Helical minibinder design against an S1 motif domain-containing protein from Bacteroidota

The site on this Bacteroidota S1 motif domain-containing protein poses a mixed chemical problem. Its strands expose hydrophobic side chains and backbone groups among many glutamates and a few basic residues, so a binder must cover a greasy patch while accommodating the charges around it.

Target sequence: MDLKVGDKVDLIVVRQTALGFTVLIDEEFEGILYLNELYQKIEEGQKLVGYIKKIRDDEKIDVSLQAIGFKHTIVKNEITILNALRNNNGELALHDKSNPDDIKYQLGMSKKAFKSAIGGLYRQKLITITNEGITLGGQQ

Starting design, a 76-residue minibinder: EELEELEEALEEILELFQELFDMHIKARKQMKKMGPEEKEKAKKHLRIVRLMIRIANEMIEEARREMREERRRRRQ

Backbone model:
Amino acid sequence: MDLKVGDKVDLIVVRQTALGFTVLIDEEFEGILYLNELYQKIEEGQKLVGYIKKIRDDEKIDVSLQAIGFKHTIVKNEITILNALRNNNGELALHDKSNPDDIKYQLGMSKKAFKSAIGGLYRQKLITITNEGITLGGQQ
Amino acid sequence: EELEELEEALEEILELFQELFDMHIKARKQMKKMGPEEKEKAKKHLRIVRLMIRIANEMIEEARREMREERRRRRQ
């Protein structure tokens, strides 16, 4: 097997499972992308870039959308924003210059907390930020 | 109309892609248990299946692009 933990690979999403998604790795290998590492909307047939997280003895391969060696602790406010995005078709009409009252009404957090959280999500490539709002996805 | 036809085509292509994926993985697992002569024939088959997967995935991307363009044309 030519793959090693930490390798950057191309993924195609095959189907959803109870634990996450079955993916095709580099057009050759079967892999698993777990739900608990997913903060963006994923469609079957979608192409993604990922990283080899673990190679199991049964040749099943765990993949991640984040590079190995990069560690990030998802904070409560980031989780709140990701859930709101997921529940609203991957979009929110909120951005770093939004009215603080709108942020508090929709998300239950201060503007300062919101700006810190979207900054964290952006650095993790989990959202895209525009002057119209934020959208779920690693498009940068 | 055209959007509905694209949606039906996309569903069929996704099913085909998933079937080809299953065939590909099954063939890879079987190939590990083969002798050298049988492996060579299996490698040729596997290359064909991979090409079909690539084509199916390109068809998925094209169908989704066309659907996005059709939806864009109908918005105000």
């Amino acid at each position: 097997m030519d793959l090693k933990v930490g390798d950057k690979v191309d993924l195609i999403v095959v189907r959803q499972t109870a634990l996450g998604f079955t993916v095709l790795i580099d057009e050759e290998f079967e892999g698993i992308l777990y739900l608990n590492e997913l903060y963006q909307k994923i469609e079957e047939g979608q192409k993604l870039v990922g990283y080899i997280k673990k190679i199991r003895d049964d040749e099943k391969i765990d993949v991640s959308l984040q590079a190995i060696g990069f560690k990030h602790t998802i904070v409560k406010n980031e989780i709140t924003i990701l859930n709101a995005l997921r529940n609203n078709n991957g979009e929110l009409a909120l951005h770093d210059k939004s009215n603080p009252d709108d942020i508090k009404y929709q998300l239950g957090m201060s503007k300062k907390a919101f700006k810190s959280a979207i900054g964290g999500l952006y650095r993790q490539k989990l959202i895209t930020i525009t002057n119209e709002g934020i959208t779920l996805g690693g498009q940068q | 109309e055209e959007l509905e036809e694209l949606e039906e085509a996309l569903e069929e292509i996704l099913e085909l892609f998933q079937e080809l994926f299953d065939m590909h993985i099954k063939a890879r697992k079987q190939m590990k248990k083969m002798g050298p002569e049988e492996k060579e024939k299996a490698k040729k088959h596997l290359r064909i299946v991979r090409l079909m997967i690539r084509i199916a995935n390109e068809m998925i991307e094209e169908a989704r692009r066309e659907m996005r363009e059709e939806r864009r044309r109908r918005r105000q």

All structures and binding outcomes here are computed, and none is measured. Each mutant is compared with the parent, the best design so far, and its replacements are dropped unless they are said to carry forward.

The first mutant pairs L14M with I25R, both on the binder's first helix, where L14 rests against target E44 and I25 against target E30. Its predicted affinity trails the parent's by a wide margin. No reliable pose emerges, so the potential charge pairing of arginine with E30 is evidently not enough for this combination.

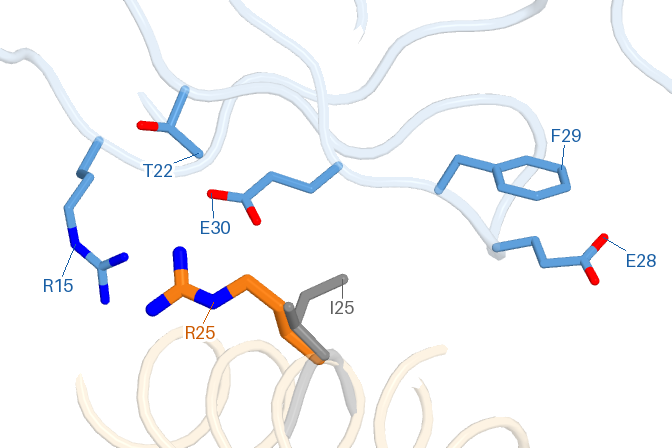
I25R laid onto the parent's pose near target E28, F29 and E30, with the old side chain gray, the new one orange and target residues blue. These views use one predicted model apiece and draw its polar contacts as dashes; only those that persist from model to model count as bonds in the text.

D22L with I25Y removes a salt bridge to target R15 and changes the side chain touching target E30. The prediction flags a large affinity loss. The binder's placement is uncertain, and either the missing charge or the bulky ring could be responsible.

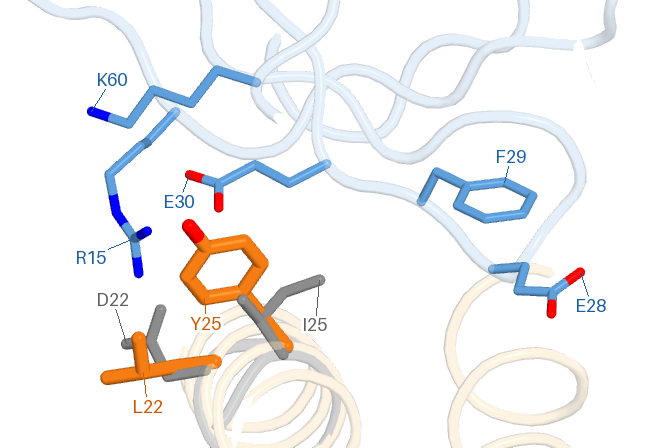
I25Y and D22L laid onto the parent's pose near target R15, F29 and E30.

F21V shrinks a first-helix ring that lies across target V14, T22, L24 and E30, while A56V alters a second-helix position with no regular target contact. With these in place, the binder is predicted to underperform the parent badly. Its pose is unresolved, but valine plausibly leaves the hydrophobic patch underfilled.

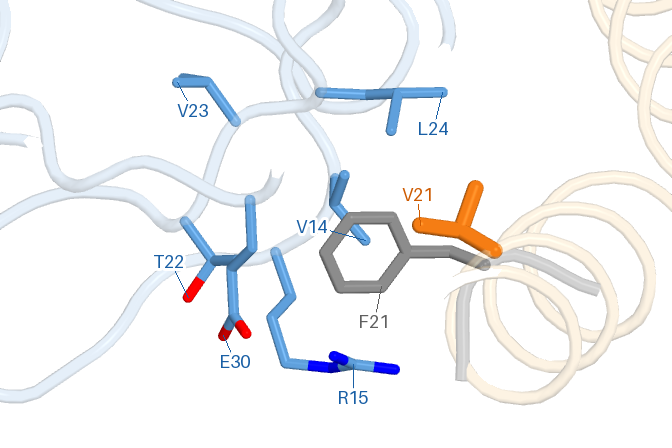
F21V with target V14, T22, L24 and E30.

I25V trims the contact with target E30, and E61Q neutralizes the second helix's salt bridge partner for target K47. Relative to the parent, the modeled interaction is weaker. Both replacements are conservative, yet no dependable pose remains to show which matters.

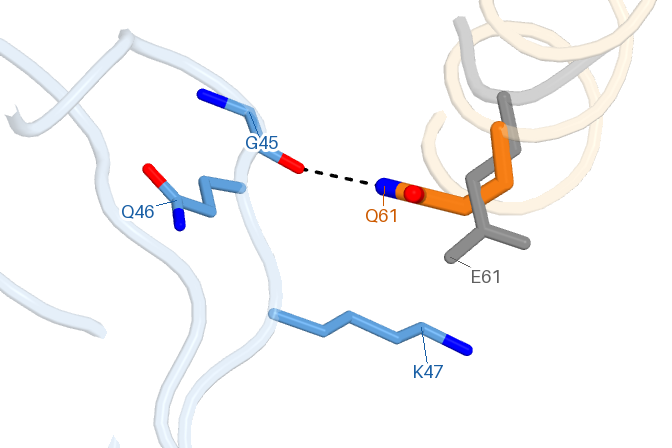
E61Q with target G45, Q46 and K47.

F17V and R64A shorten two side chains. F17 covers target I12 and V14, while R64 forms a salt bridge with target E43 and a hydrogen bond to the E44 backbone. The complex is likely far looser than the parent's. The model cannot place the binder, perhaps because hydrophobic cover and polar anchoring go together.

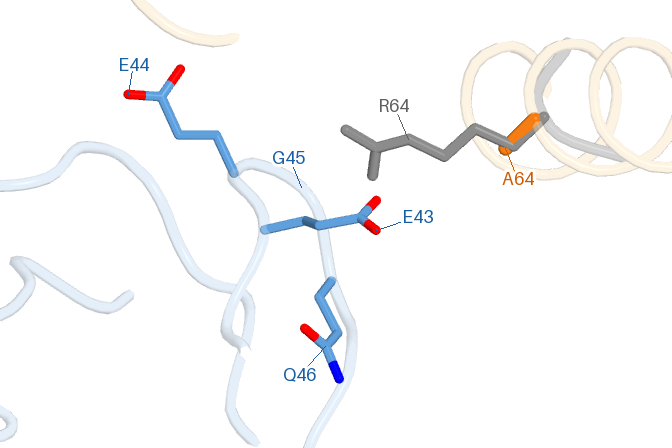
R64A laid onto the parent's pose near target E43 and E44.

D22Y and E61W put aromatic rings in place of the acids that pair with target R15 and K47. When modeled, the complex is strongly destabilized. No settled pose results, which suggests that these rings cannot stand in for both salt bridges.

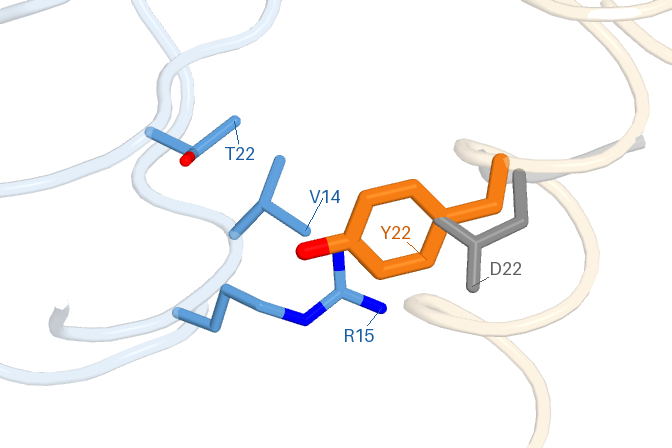
D22Y laid onto the parent's pose near target V14, R15 and T22.

F21Q with D22F makes the contact over target V14 and L24 polar, and the partner of target R15 aromatic. The computed affinity falls far below the parent's. The pose is unreliable, though the likely trouble is that each side chain now mismatches the surface it would face.

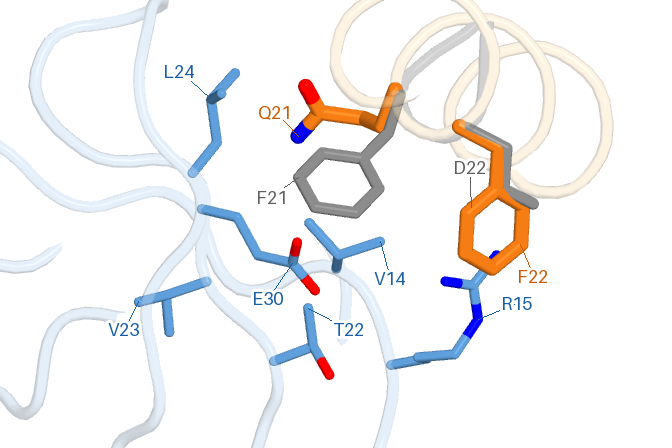
F21Q and D22F laid onto the parent's pose near target V14, R15, T22 and L24.

L14A cuts back the contact with target E44, and I60R puts a charge where the second helix touches target G45. The model flags a severe drop in affinity. It offers no trustworthy pose, but glycine presents little besides backbone, which may suit a compact hydrophobic neighbor better.

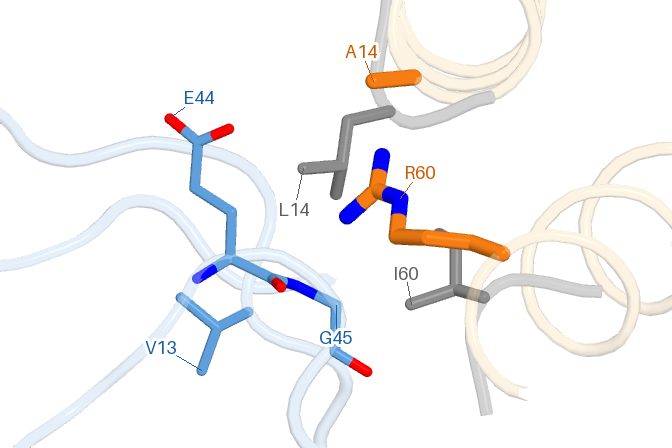
I60R and L14A with target V13, E44 and G45.

D22E lengthens the acid paired with target R15, and R54H shortens the second-helix base paired with target E27. The binder carrying them is expected to do far worse than the parent. Its position is undetermined. Keeping the charge at 22 does not protect this pair, possibly because reach matters or because histidine is mostly neutral.

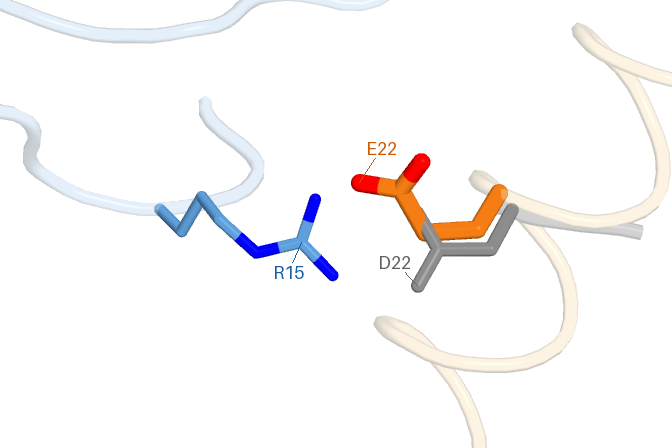
D22E laid onto the parent's pose near target R15.

K29D reverses a charge that only grazes target E30, and R64Y replaces the arginine holding target E43 and E44. Together they weaken the predicted interaction relative to the parent. No firm pose emerges, but making the binder more negative beside these glutamates is a plausible cost.

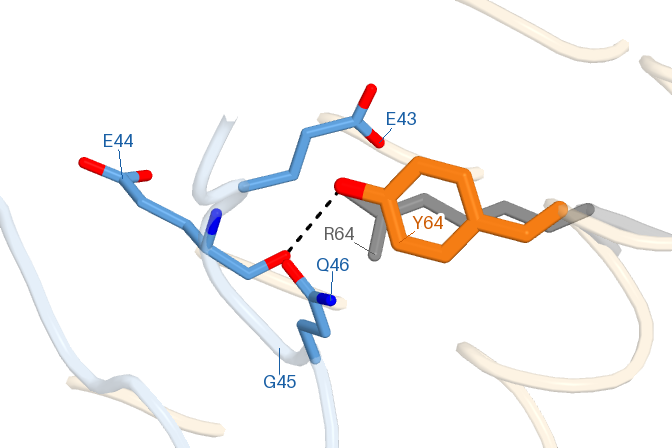
R64Y with target E43, E44 and G45.

F21M and I60K replace the ring over target V14 and L24 and the isoleucine against target G45. The resulting complex is likely much looser than the parent's. With the pose uncertain, the cause could be flexible methionine failing to mimic a flat ring or, again, a charge at 60.

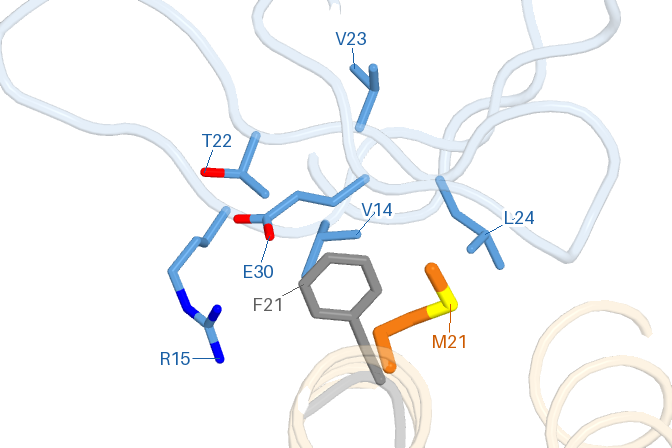
F21M laid onto the parent's pose near target V14, T22, L24 and E30.

I25Y returns at the contact with target E30, now with K32R at the first helix's salt bridge to target E59. In the model, the complex is greatly destabilized and has no clear pose. Since K32R keeps its charge and both I25Y mutants fare poorly, tyrosine is the likelier suspect.

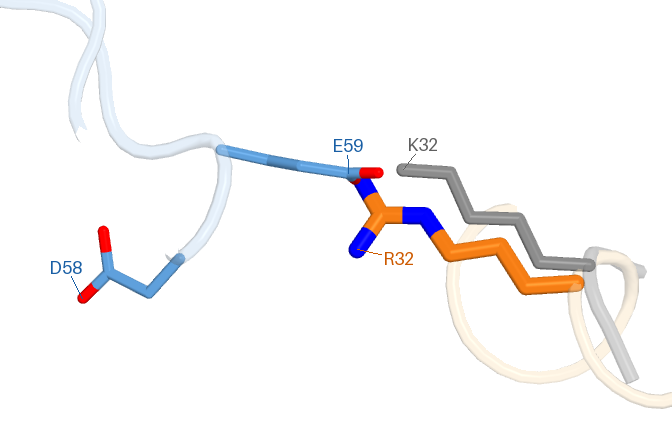
K32R laid onto the parent's pose near target D58 and E59.

Q18M replaces a first-helix amide that hydrogen bonds to the target's V14 backbone and to E44, while R54Q uncharges the partner of target E27. The predicted affinity lags far behind the parent's. No pose is convincing, and the loss of those directional polar contacts is a reasonable explanation.

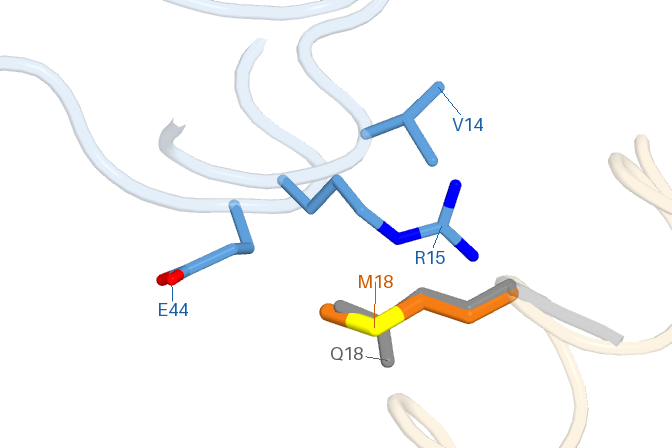
Q18M with target V14, R15 and E44.

H24L replaces a first-helix histidine that touches target E28 and hydrogen bonds to its backbone, while E66R changes a second-helix position without lasting target contact. The prediction flags an affinity gain, and both carry forward into the new parent. The leucine still touches E28, and R66 makes no steady contact. Binder R50 gains a hydrogen bond to the target's E27 backbone and binder I53 meets target L24, while binder K32 loses its close fit against target E59. Leucine may let the helices seat better, or the added positive charge may suit this acidic target.

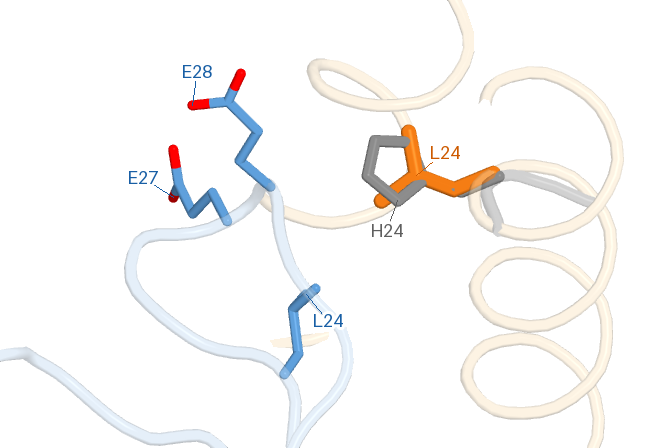
H24L with target L24, E27 and E28.

F17L removes the ring over target I12 and V14. R50F removes that new hydrogen bond to the target's E27 backbone, along with a salt bridge to target E28. With both in place, the binder is predicted to fall far short of the parent. The pose becomes unreliable. As with valine, a smaller side chain at 17 may leave a gap, though R50F could equally be the cause.

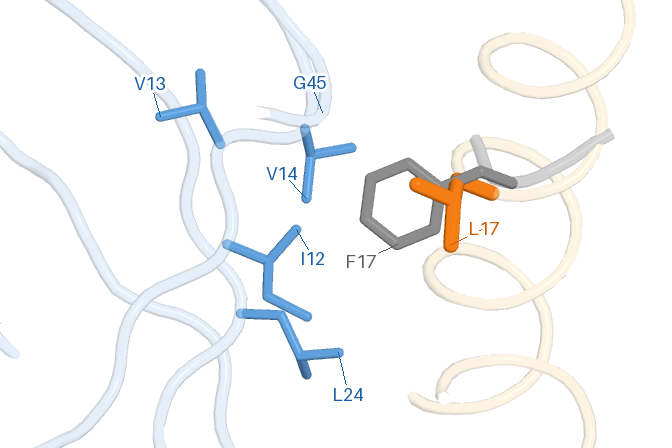
F17L laid onto the parent's pose near target I12, V13 and V14.

H45R and N57V both lie on the second helix, where H45 has no persistent target contact and N57 touches target I12. Relative to the parent, the computed interaction is much stronger, and both carry forward. V57 lies against target I12 and K47, while R45 makes no steady contact. Binder F17 extends to target V13 and G45, binder L24 shifts from target E28 to target L24, and binder R50 loses its salt bridge to E28. Valine probably completes a more continuous hydrophobic surface, although its effect is not separated from that of H45R.

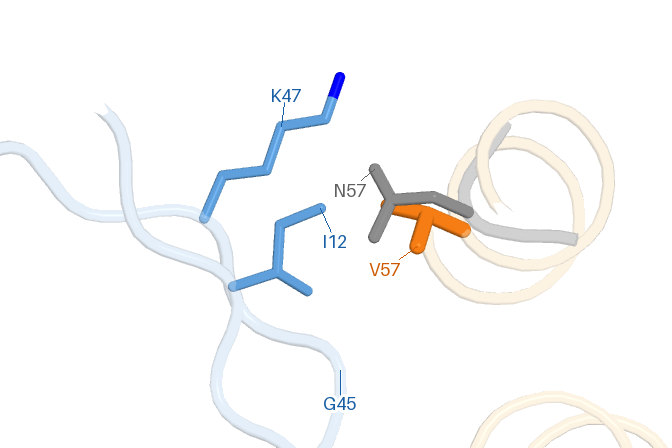
N57V with target I12, G45 and K47.

Q18R is paired with F21V. Q18 touches target V14 and R15 and hydrogen bonds to the V14 backbone and E44, while F21 spans target V14, T22, L24 and E30. The complex is likely far looser than the parent's. R18 forms a salt bridge with E44, but loses the backbone bond and sits near the like charge of R15. V21 reaches only V14 and L24, and binder E61 no longer lies snugly against target K47. Repulsion and reduced coverage probably outweigh the new ion pair.

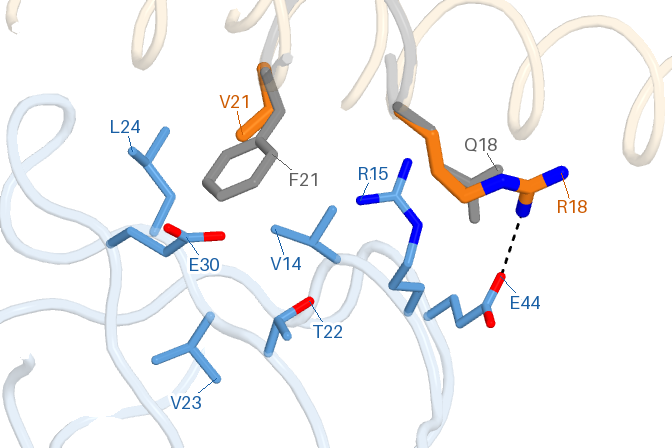
F21V and Q18R with target V14, R15, T22, L24 and E44.

E61L removes the salt bridge to target K47, and R64D reverses the charge that holds target E43 and the E44 backbone. When modeled, the complex is heavily destabilized. It has no credible pose, but an aspartate facing glutamates would be expected to repel them.

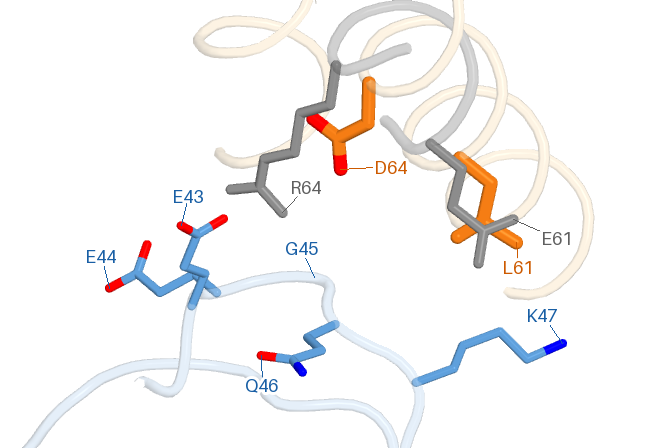
R64D and E61L with target E43, E44 and K47.

The best design overall carries H24L, H45R, N57V and E66R. It has a confidently modeled interface and is predicted to bind far better than the starting design.

Final sequence: EELEELEEALEEILELFQELFDMLIKARKQMKKMGPEEKEKAKKRLRIVRLMIRIAVEMIEEARRRMREERRRRRQ

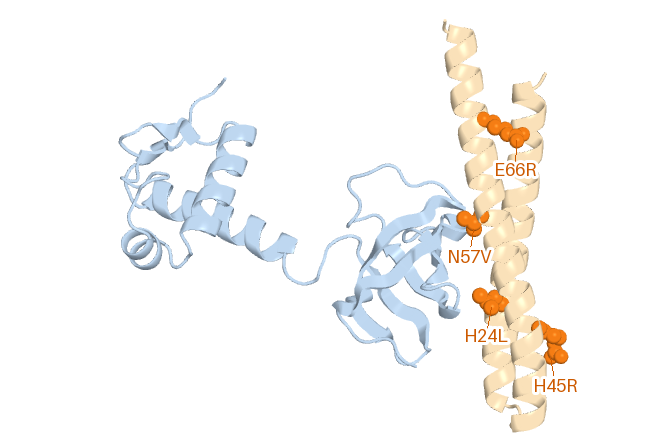
The final complex, with the target pale blue, the binder pale orange and side chains that differ from the start as orange spheres.

The predictions favor a continuous hydrophobic face over target I12, V14 and L24, built from the binder's phenylalanines at 17 and 21 and aliphatic side chains at 24, 53 and 57. Binder L14, I25 and I60 are worth retaining beside it. Around that face, the favored design pairs binder D22 and E61 with target R15 and K47, and binder R28, K32, R54 and R64 with target E28, E59, E27 and E43. Binder Q18, R28, R50 and R64 hydrogen bond to the target's backbone.

The predictions disfavor giving up either phenylalanine, stripping the salt bridges, or putting tyrosine at 25, a positive charge at 18 or 60, or an acid at 64. Every mutant changes two positions, so these preferences are inferred from pairs, and the contribution of the arginines at 45 and 66 remains open.